# Interface edits in a minibinder against a response regulator

Target, a response regulator transcription factor from Alphaproteobacteria (possibly a single domain): MFHQPLVAIIDDDHSLRDALAGLVRSLGYRTQLSPSADLYLPMMMQDRPDCIVTDIQMPGMDGITLKHWLDDHGHAIPLIMITSRTEENLLARARDAQPFCLLRKPFDADQLIACIDRALGVAGA

Starting binder, 79 residues: NLFEEFLKAAKEFLENGSPDDQAREYFYDVMENYEKLIERLRNEGDSMNPEEIEDIKMKLEIYVKEFKIEMKRIKARRQ

## The site

The binder's third helix lay across a helical stretch of the target running from S15 to L27. The site also took in target D13, the K105–F107 loop, and the helical residues A109, D110 and I113. All structures and effects on binding described here were computed predictions, not measurements. Each mutant was made from, and compared with, the best design up to that point, called the working design.

## The central helix and its flanks

In M58→Q/I62→Q/E66→D, the original M58 had rested on target L16 and K105–F107, I62 on target A19 and L23, and E66 on target G22 and L23. Binding was expected to be far weaker than the starting design's. No reliable complex emerged. Placing polar amides on a largely nonpolar surface was a plausible cause, although the three edits could not be separated.

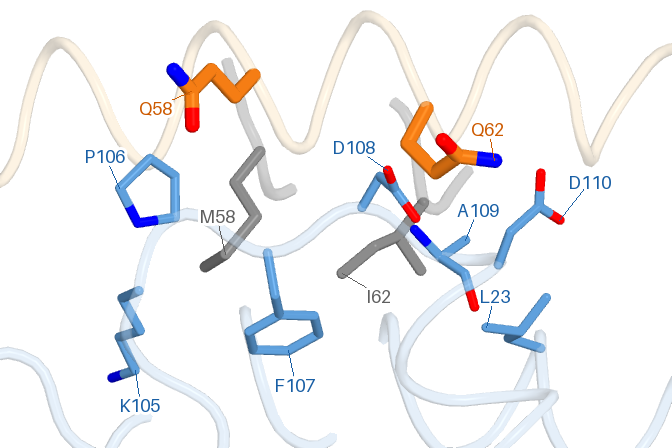
I62→Q and M58→Q, laid onto the earlier pose near target L23 and K105–D110, with old side chains gray, new ones orange and target residues blue. Each close-up shows one of several predicted models, with close polar atoms joined by dashes; the description keeps to bonds found in a majority of the models.

K59→R/I69→L/E70→D altered a lysine that paired with target D13 and contacted S15 and L16, plus two residues lying against target S26. In simulations of the complex, this mutant was predicted to bind less favorably than the working design. R59 kept the salt bridge and a hydrogen bond to target S15, and L69 still met S26. The shorter D70 only grazed S26 and R59 fitted less closely against S15, so looser packing may have been responsible.

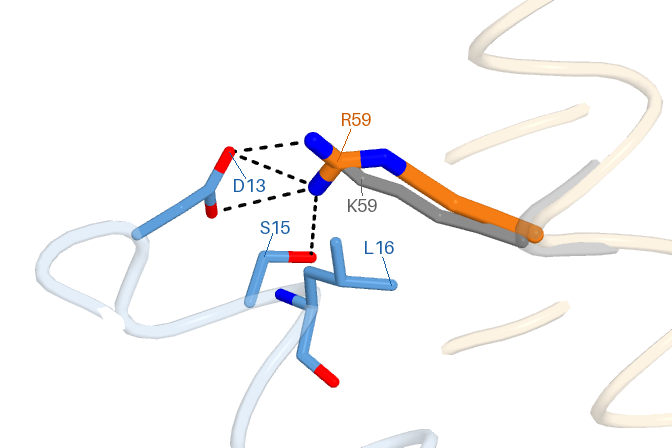
K59→R beside target D13, S15 and L16.

N33→K changed a second-helix residue that had no lasting contact with the target. Predicted binding went up, and the mutant became the working design. K33 formed a salt bridge with target D18, probably because its long, positively charged side chain could reach an acid that asparagine could not. In this design, binder Y63 also hydrogen-bonded to D18.

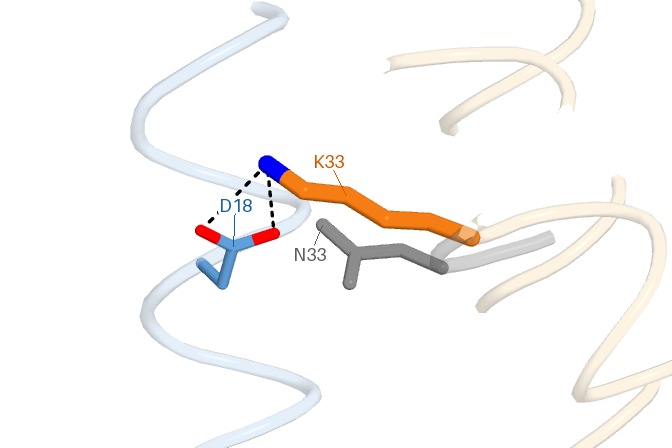
N33→K with target D18.

Y63→W/E66→Y replaced that tyrosine, which also touched target A19, and the glutamate over target G22 and L23. Per the model, the pair probably impaired recognition. W63 lay against target D18 and A19 without the hydrogen bond, while Y66 extended to target S26. The added aromatic surface apparently did not make up for the lost hydroxyl at 63, the lost carboxylate at 66, or both.

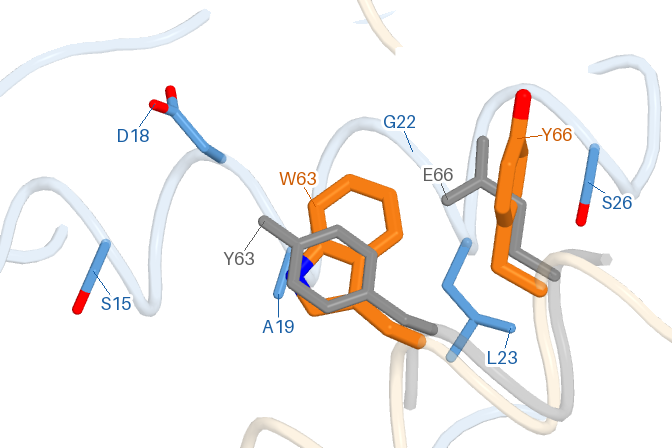
E66→Y and Y63→W along target D18, A19, G22, L23 and S26.

K59→E/E70→M/R73→H affected the partner of target D13, a contact with target S26, and an arginine that brushed target S26 and G28. The mutant was predicted to bind worse. E59 still contacted target S15 and L16 but put a negative charge beside D13. M70 left the surface, and H73 only skimmed S26. Exchanging a salt bridge for repulsion was the likeliest explanation, though it was not tested alone.

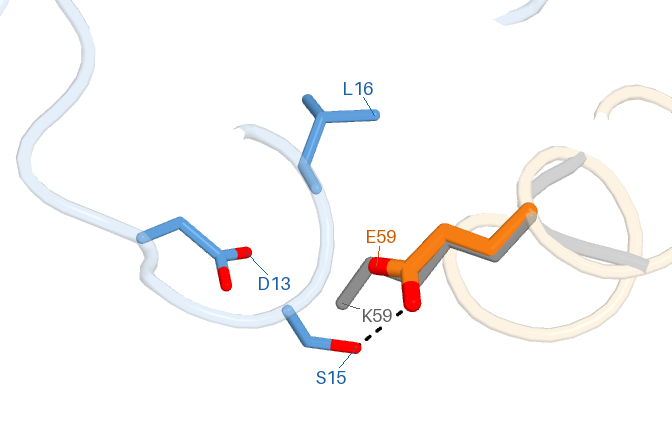
K59→E near target D13, S15 and L16.

D55→Y removed a binder acid that sat close to the like-charged target D13. The edited binder was expected to bind about as strongly as the working design, and the edit was not kept. Y55 hydrogen-bonded to D13 and lay against target L16 and K105. These favorable-looking contacts did not explain the absence of a gain.

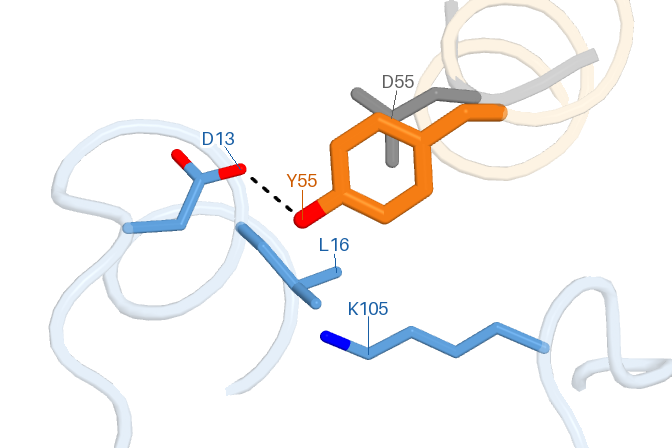
D55→Y among target D13, L16 and K105.

E66→Q swapped the acid over target G22 and L23 for an amide of similar size. Binding was expected to be weaker than the working design's. Q66 touched the same two residues, so contacts offered no explanation. The carboxylate itself may have mattered, perhaps through longer-range electrostatics.

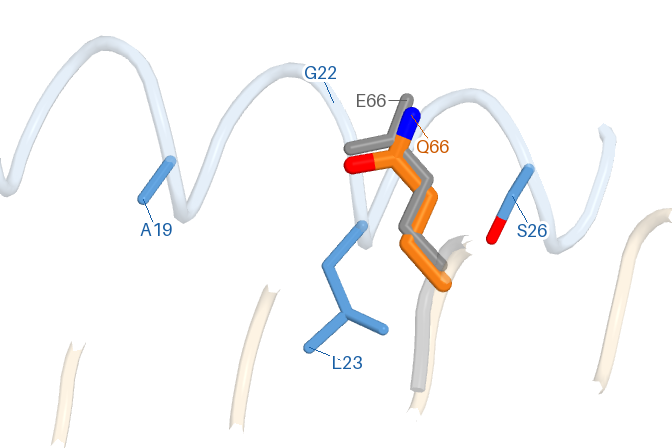
E66→Q facing target A19, G22, L23 and S26.

I62→T/Y63→D/K65→R changed the contacts of I62 with target A19 and L23, and of Y63 with target D18 and A19. It also replaced K65, which crossed target L23, A109 and I113 to pair with D110. In simulations, the mutant was predicted to bind far less favorably, and it could not be placed with confidence. Threonine offered less nonpolar surface, and D63 would have faced the acidic target D18. Either could have contributed, as could R65.

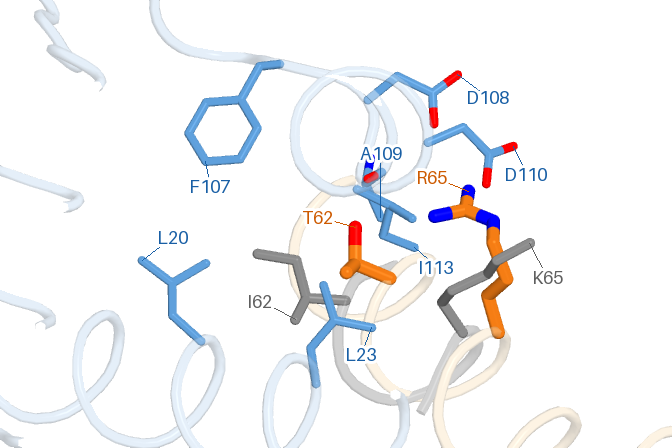
I62→T and K65→R, laid onto the earlier pose near target L20, L23, A109, D110 and I113.

M58→I/K65→A/E70→K edited the methionine spanning target L16 and K105–F107, the lysine paired with target D110, and a contact with target S26. Predicted binding fell sharply. I58 retained only target K105 and F107, A65 lost the salt bridge and most of its packing, and K70 still met S26. The bridge from binder K33 to target D18 also disappeared. New contacts with target P106, L20 and L27 did not compensate, suggesting that the reach of the original side chains at 58 and 65 was useful.

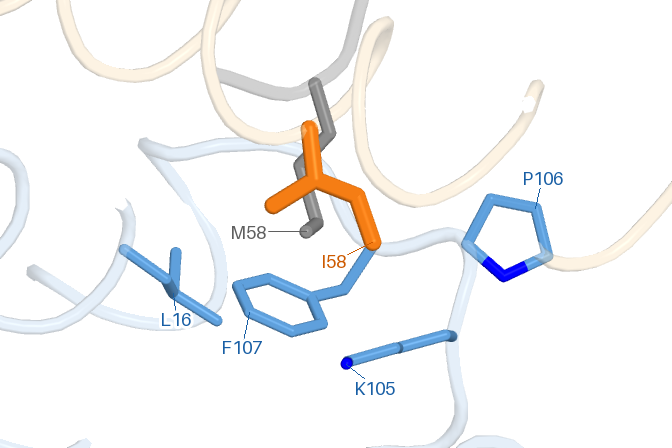
M58→I against target L16 and K105–F107.

## The edges of the interface

D55→R reversed the charge of the binder acid near target D13. Per the model, this probably impaired recognition severely. Yet R55 formed salt bridges with target D11 and D13, and binder I62 gained a contact with target L20. The contacts did not account for the result, which showed that an apparent charge match need not improve a design.

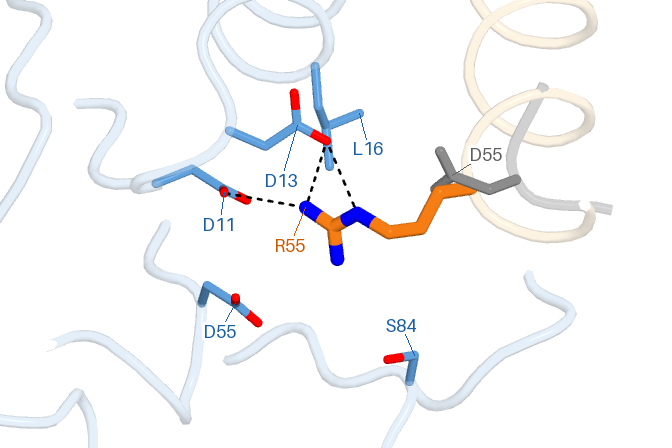
D55→R near target D11, D13, L16 and S84.

E70→P replaced a third-helix residue that leaned on target S26. The mutant was predicted to bind much worse, with no dependable placement on the target. Proline lacks the backbone amide hydrogen that a helix needs, so it probably distorted the helix carrying most of the interface.

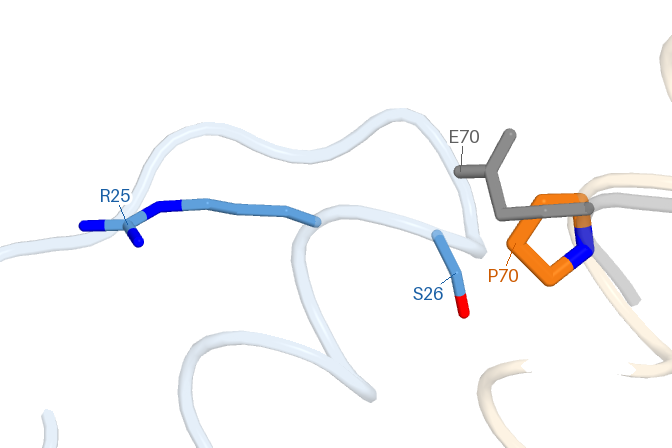
E70→P beside target R25 and S26.

F27→L/E61→G changed residues in the second and third helices, neither in steady contact with the target. The edited binder was expected to bind more strongly and became the working design. L27 remained off the interface, G61 just brushed target A109, and binder E70 lost its contact with target S26. These contacts did not explain the gain. An indirect effect on how the helices sat was possible, but neither edit was isolated.

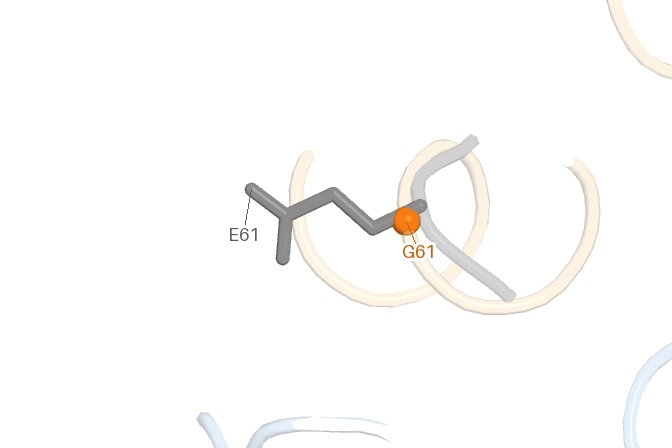
E61→G, with no target residue close enough to be drawn.

E54→I/D55→K/K65→H replaced a glancing contact with target P106, the acid near target D13, and the partner of target D110. Binding was expected to be far weaker than the working design's, and no trustworthy complex was obtained. Histidine, shorter and mostly uncharged, was unlikely to reproduce the K65 salt bridge. The positive charge at 55 was also suspect, given the result with arginine.

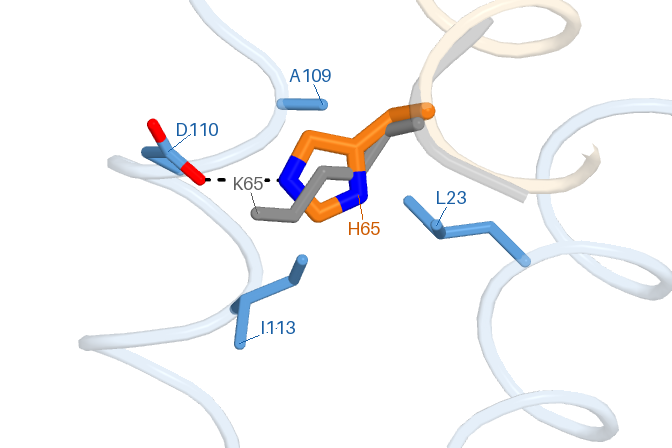
K65→H near target L23, A109, D110 and I113.

E54→M changed only the residue that grazed target P106. In simulations, the mutant was predicted to bind about as favorably as the working design, and it was set aside. M54 made fuller contact with P106, but nonpolar packing at this edge appeared to be worth little.

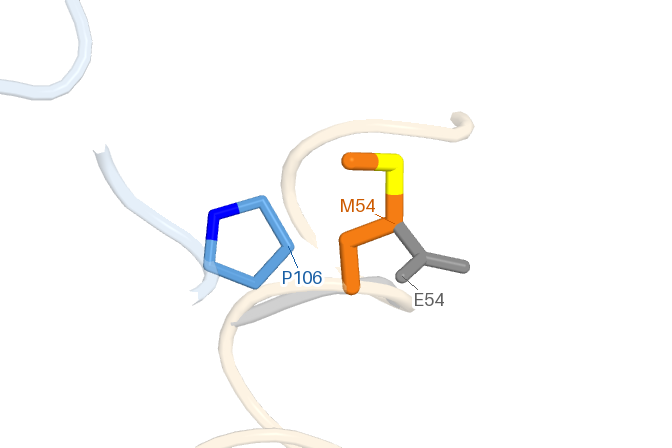
E54→M next to target P106.

K33→N/E54→D/G61→N reverted the partner of target D18 and altered two residues in marginal contact with target P106 and A109. Predicted binding was essentially flat, and the working design stayed. D54 and N61 remained marginal, while both the salt bridge and binder Y63's hydrogen bond to D18 were lost. Either those interactions mattered less in this background than the earlier N33→K gain implied, or the other edits offset their loss.

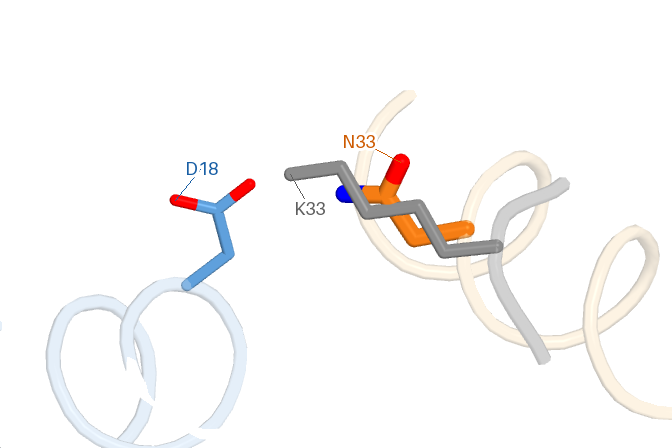
K33→N opposite target D18.

A23→T/E54→A/R73→K involved binder A23 and R73, neither then in steady contact with the target, and E54 at the fringe of target P106. Per the model, the combination probably enhanced recognition, and all three edits entered the working design. K73 hydrogen-bonded to the backbone of target S26, and binder E70 regained its contact with that serine. T23 stayed off the interface and A54 remained marginal. Firmer anchoring near S26 was a reasonable explanation, though no edit could be credited individually.

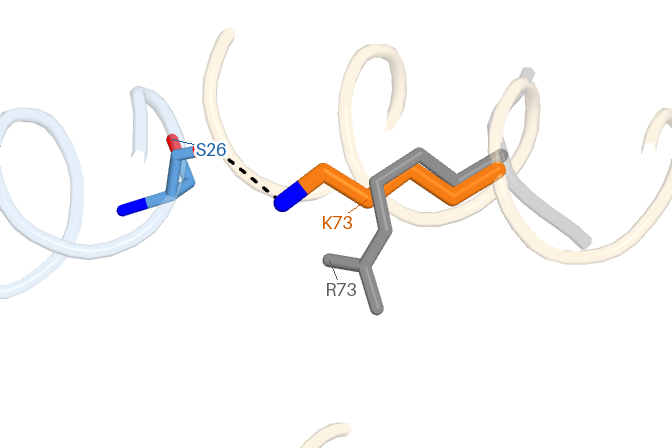
R73→K with target S26.

## The nonpolar patch and its neighbors

I62→L replaced the residue over target A19 and L23 with its isomer. The mutant was predicted to bind much as before and was not adopted. L62 kept A19 and traded L23 for target L20 and A109, suggesting that the patch accepted either aliphatic shape.

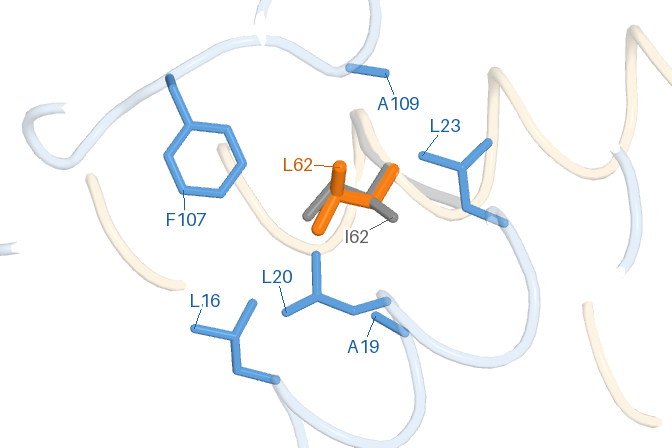
I62→L among target L16, A19, L20, L23, F107 and A109.

D55→H/L60→M/I62→L combined that same swap with edits to the acid near target D13 and to a leucine outside the interface. The edited binder was expected to bind about as strongly as the working design, which was retained. L62 repeated its new contacts, M60 made no steady ones, and H55 lightly touched target S84, K105 and P106. As with tyrosine, relieving the like-charge pairing at 55 brought no evident benefit.

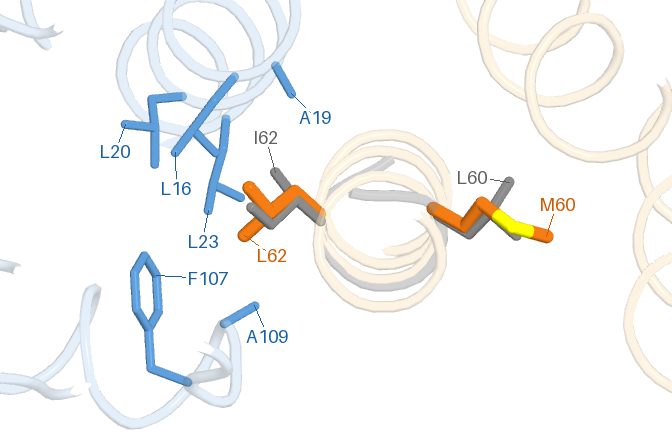
I62→L and L60→M, with target A19, L20, L23 and A109 among the residues drawn.

D55→E/K65→R/E66→K changed the acid near target D13, the lysine paired with target D110, and the glutamate over target G22 and L23. Binding was expected to be far weaker than the working design's. E55 remained near D13 and R65 preserved the lysine's contacts. K66 added hydrogen bonds to target S26 and the G22 backbone, and binder E70 also bonded to S26. The contacts therefore did not explain the drop, although charge reversal at 66 was a candidate in view of E66→Q.

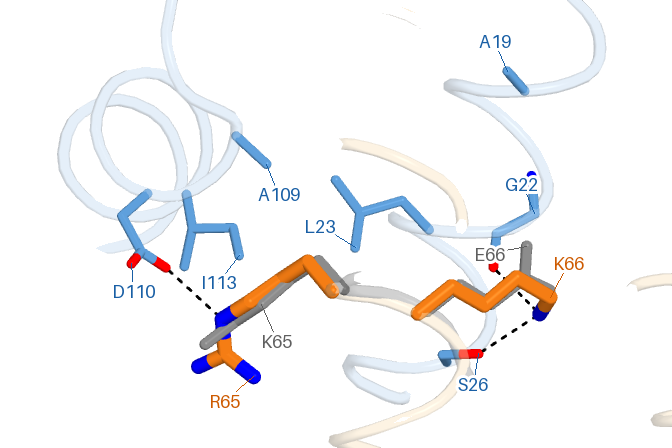
K65→R and E66→K near target G22, L23, S26, A109, D110 and I113.

## The final design

The best design carried A23→T/F27→L/N33→K/E54→A/E61→G/R73→K. It had a confidently modelled interface and was predicted to bind far better than the starting design.

Final sequence: NLFEEFLKAAKEFLENGSPDDQTREYLYDVMEKYEKLIERLRNEGDSMNPEEIADIKMKLGIYVKEFKIEMKKIKARRQ

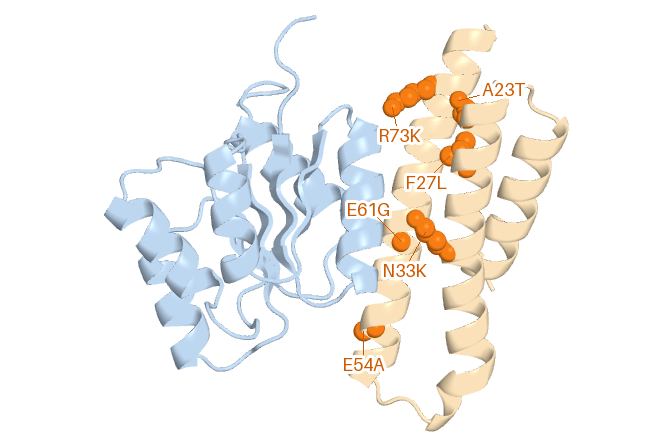
The whole final complex, with the target pale blue, the binder pale orange and side chains that differ from the start as orange spheres.

## What the target favors

The predictions favored an unbroken third helix with nonpolar side chains at its center: methionine at 58 against target L16 and K105–F107, and isoleucine or leucine at 62 over target A19. Lysines at binder positions 59 and 65 matched target D13 and D110. Every mutant altering 58 or 65 fared far worse, although always with other edits present. Glutamate was preferred at 66, for reasons the contacts did not reveal.

At the margins, the predictions favored binder K33 and Y63 facing target D18, though those bonds were dispensable in one combination, and binder I69, E70 and K73 around target S26. Position 54 tolerated varied side chains. The predictions argued against proline at 70 and arginine at 55 and, from combined edits only, against polar residues at 58 and 62 or acids at 59 and 63. Extra contacts alone were a poor guide to predicted binding.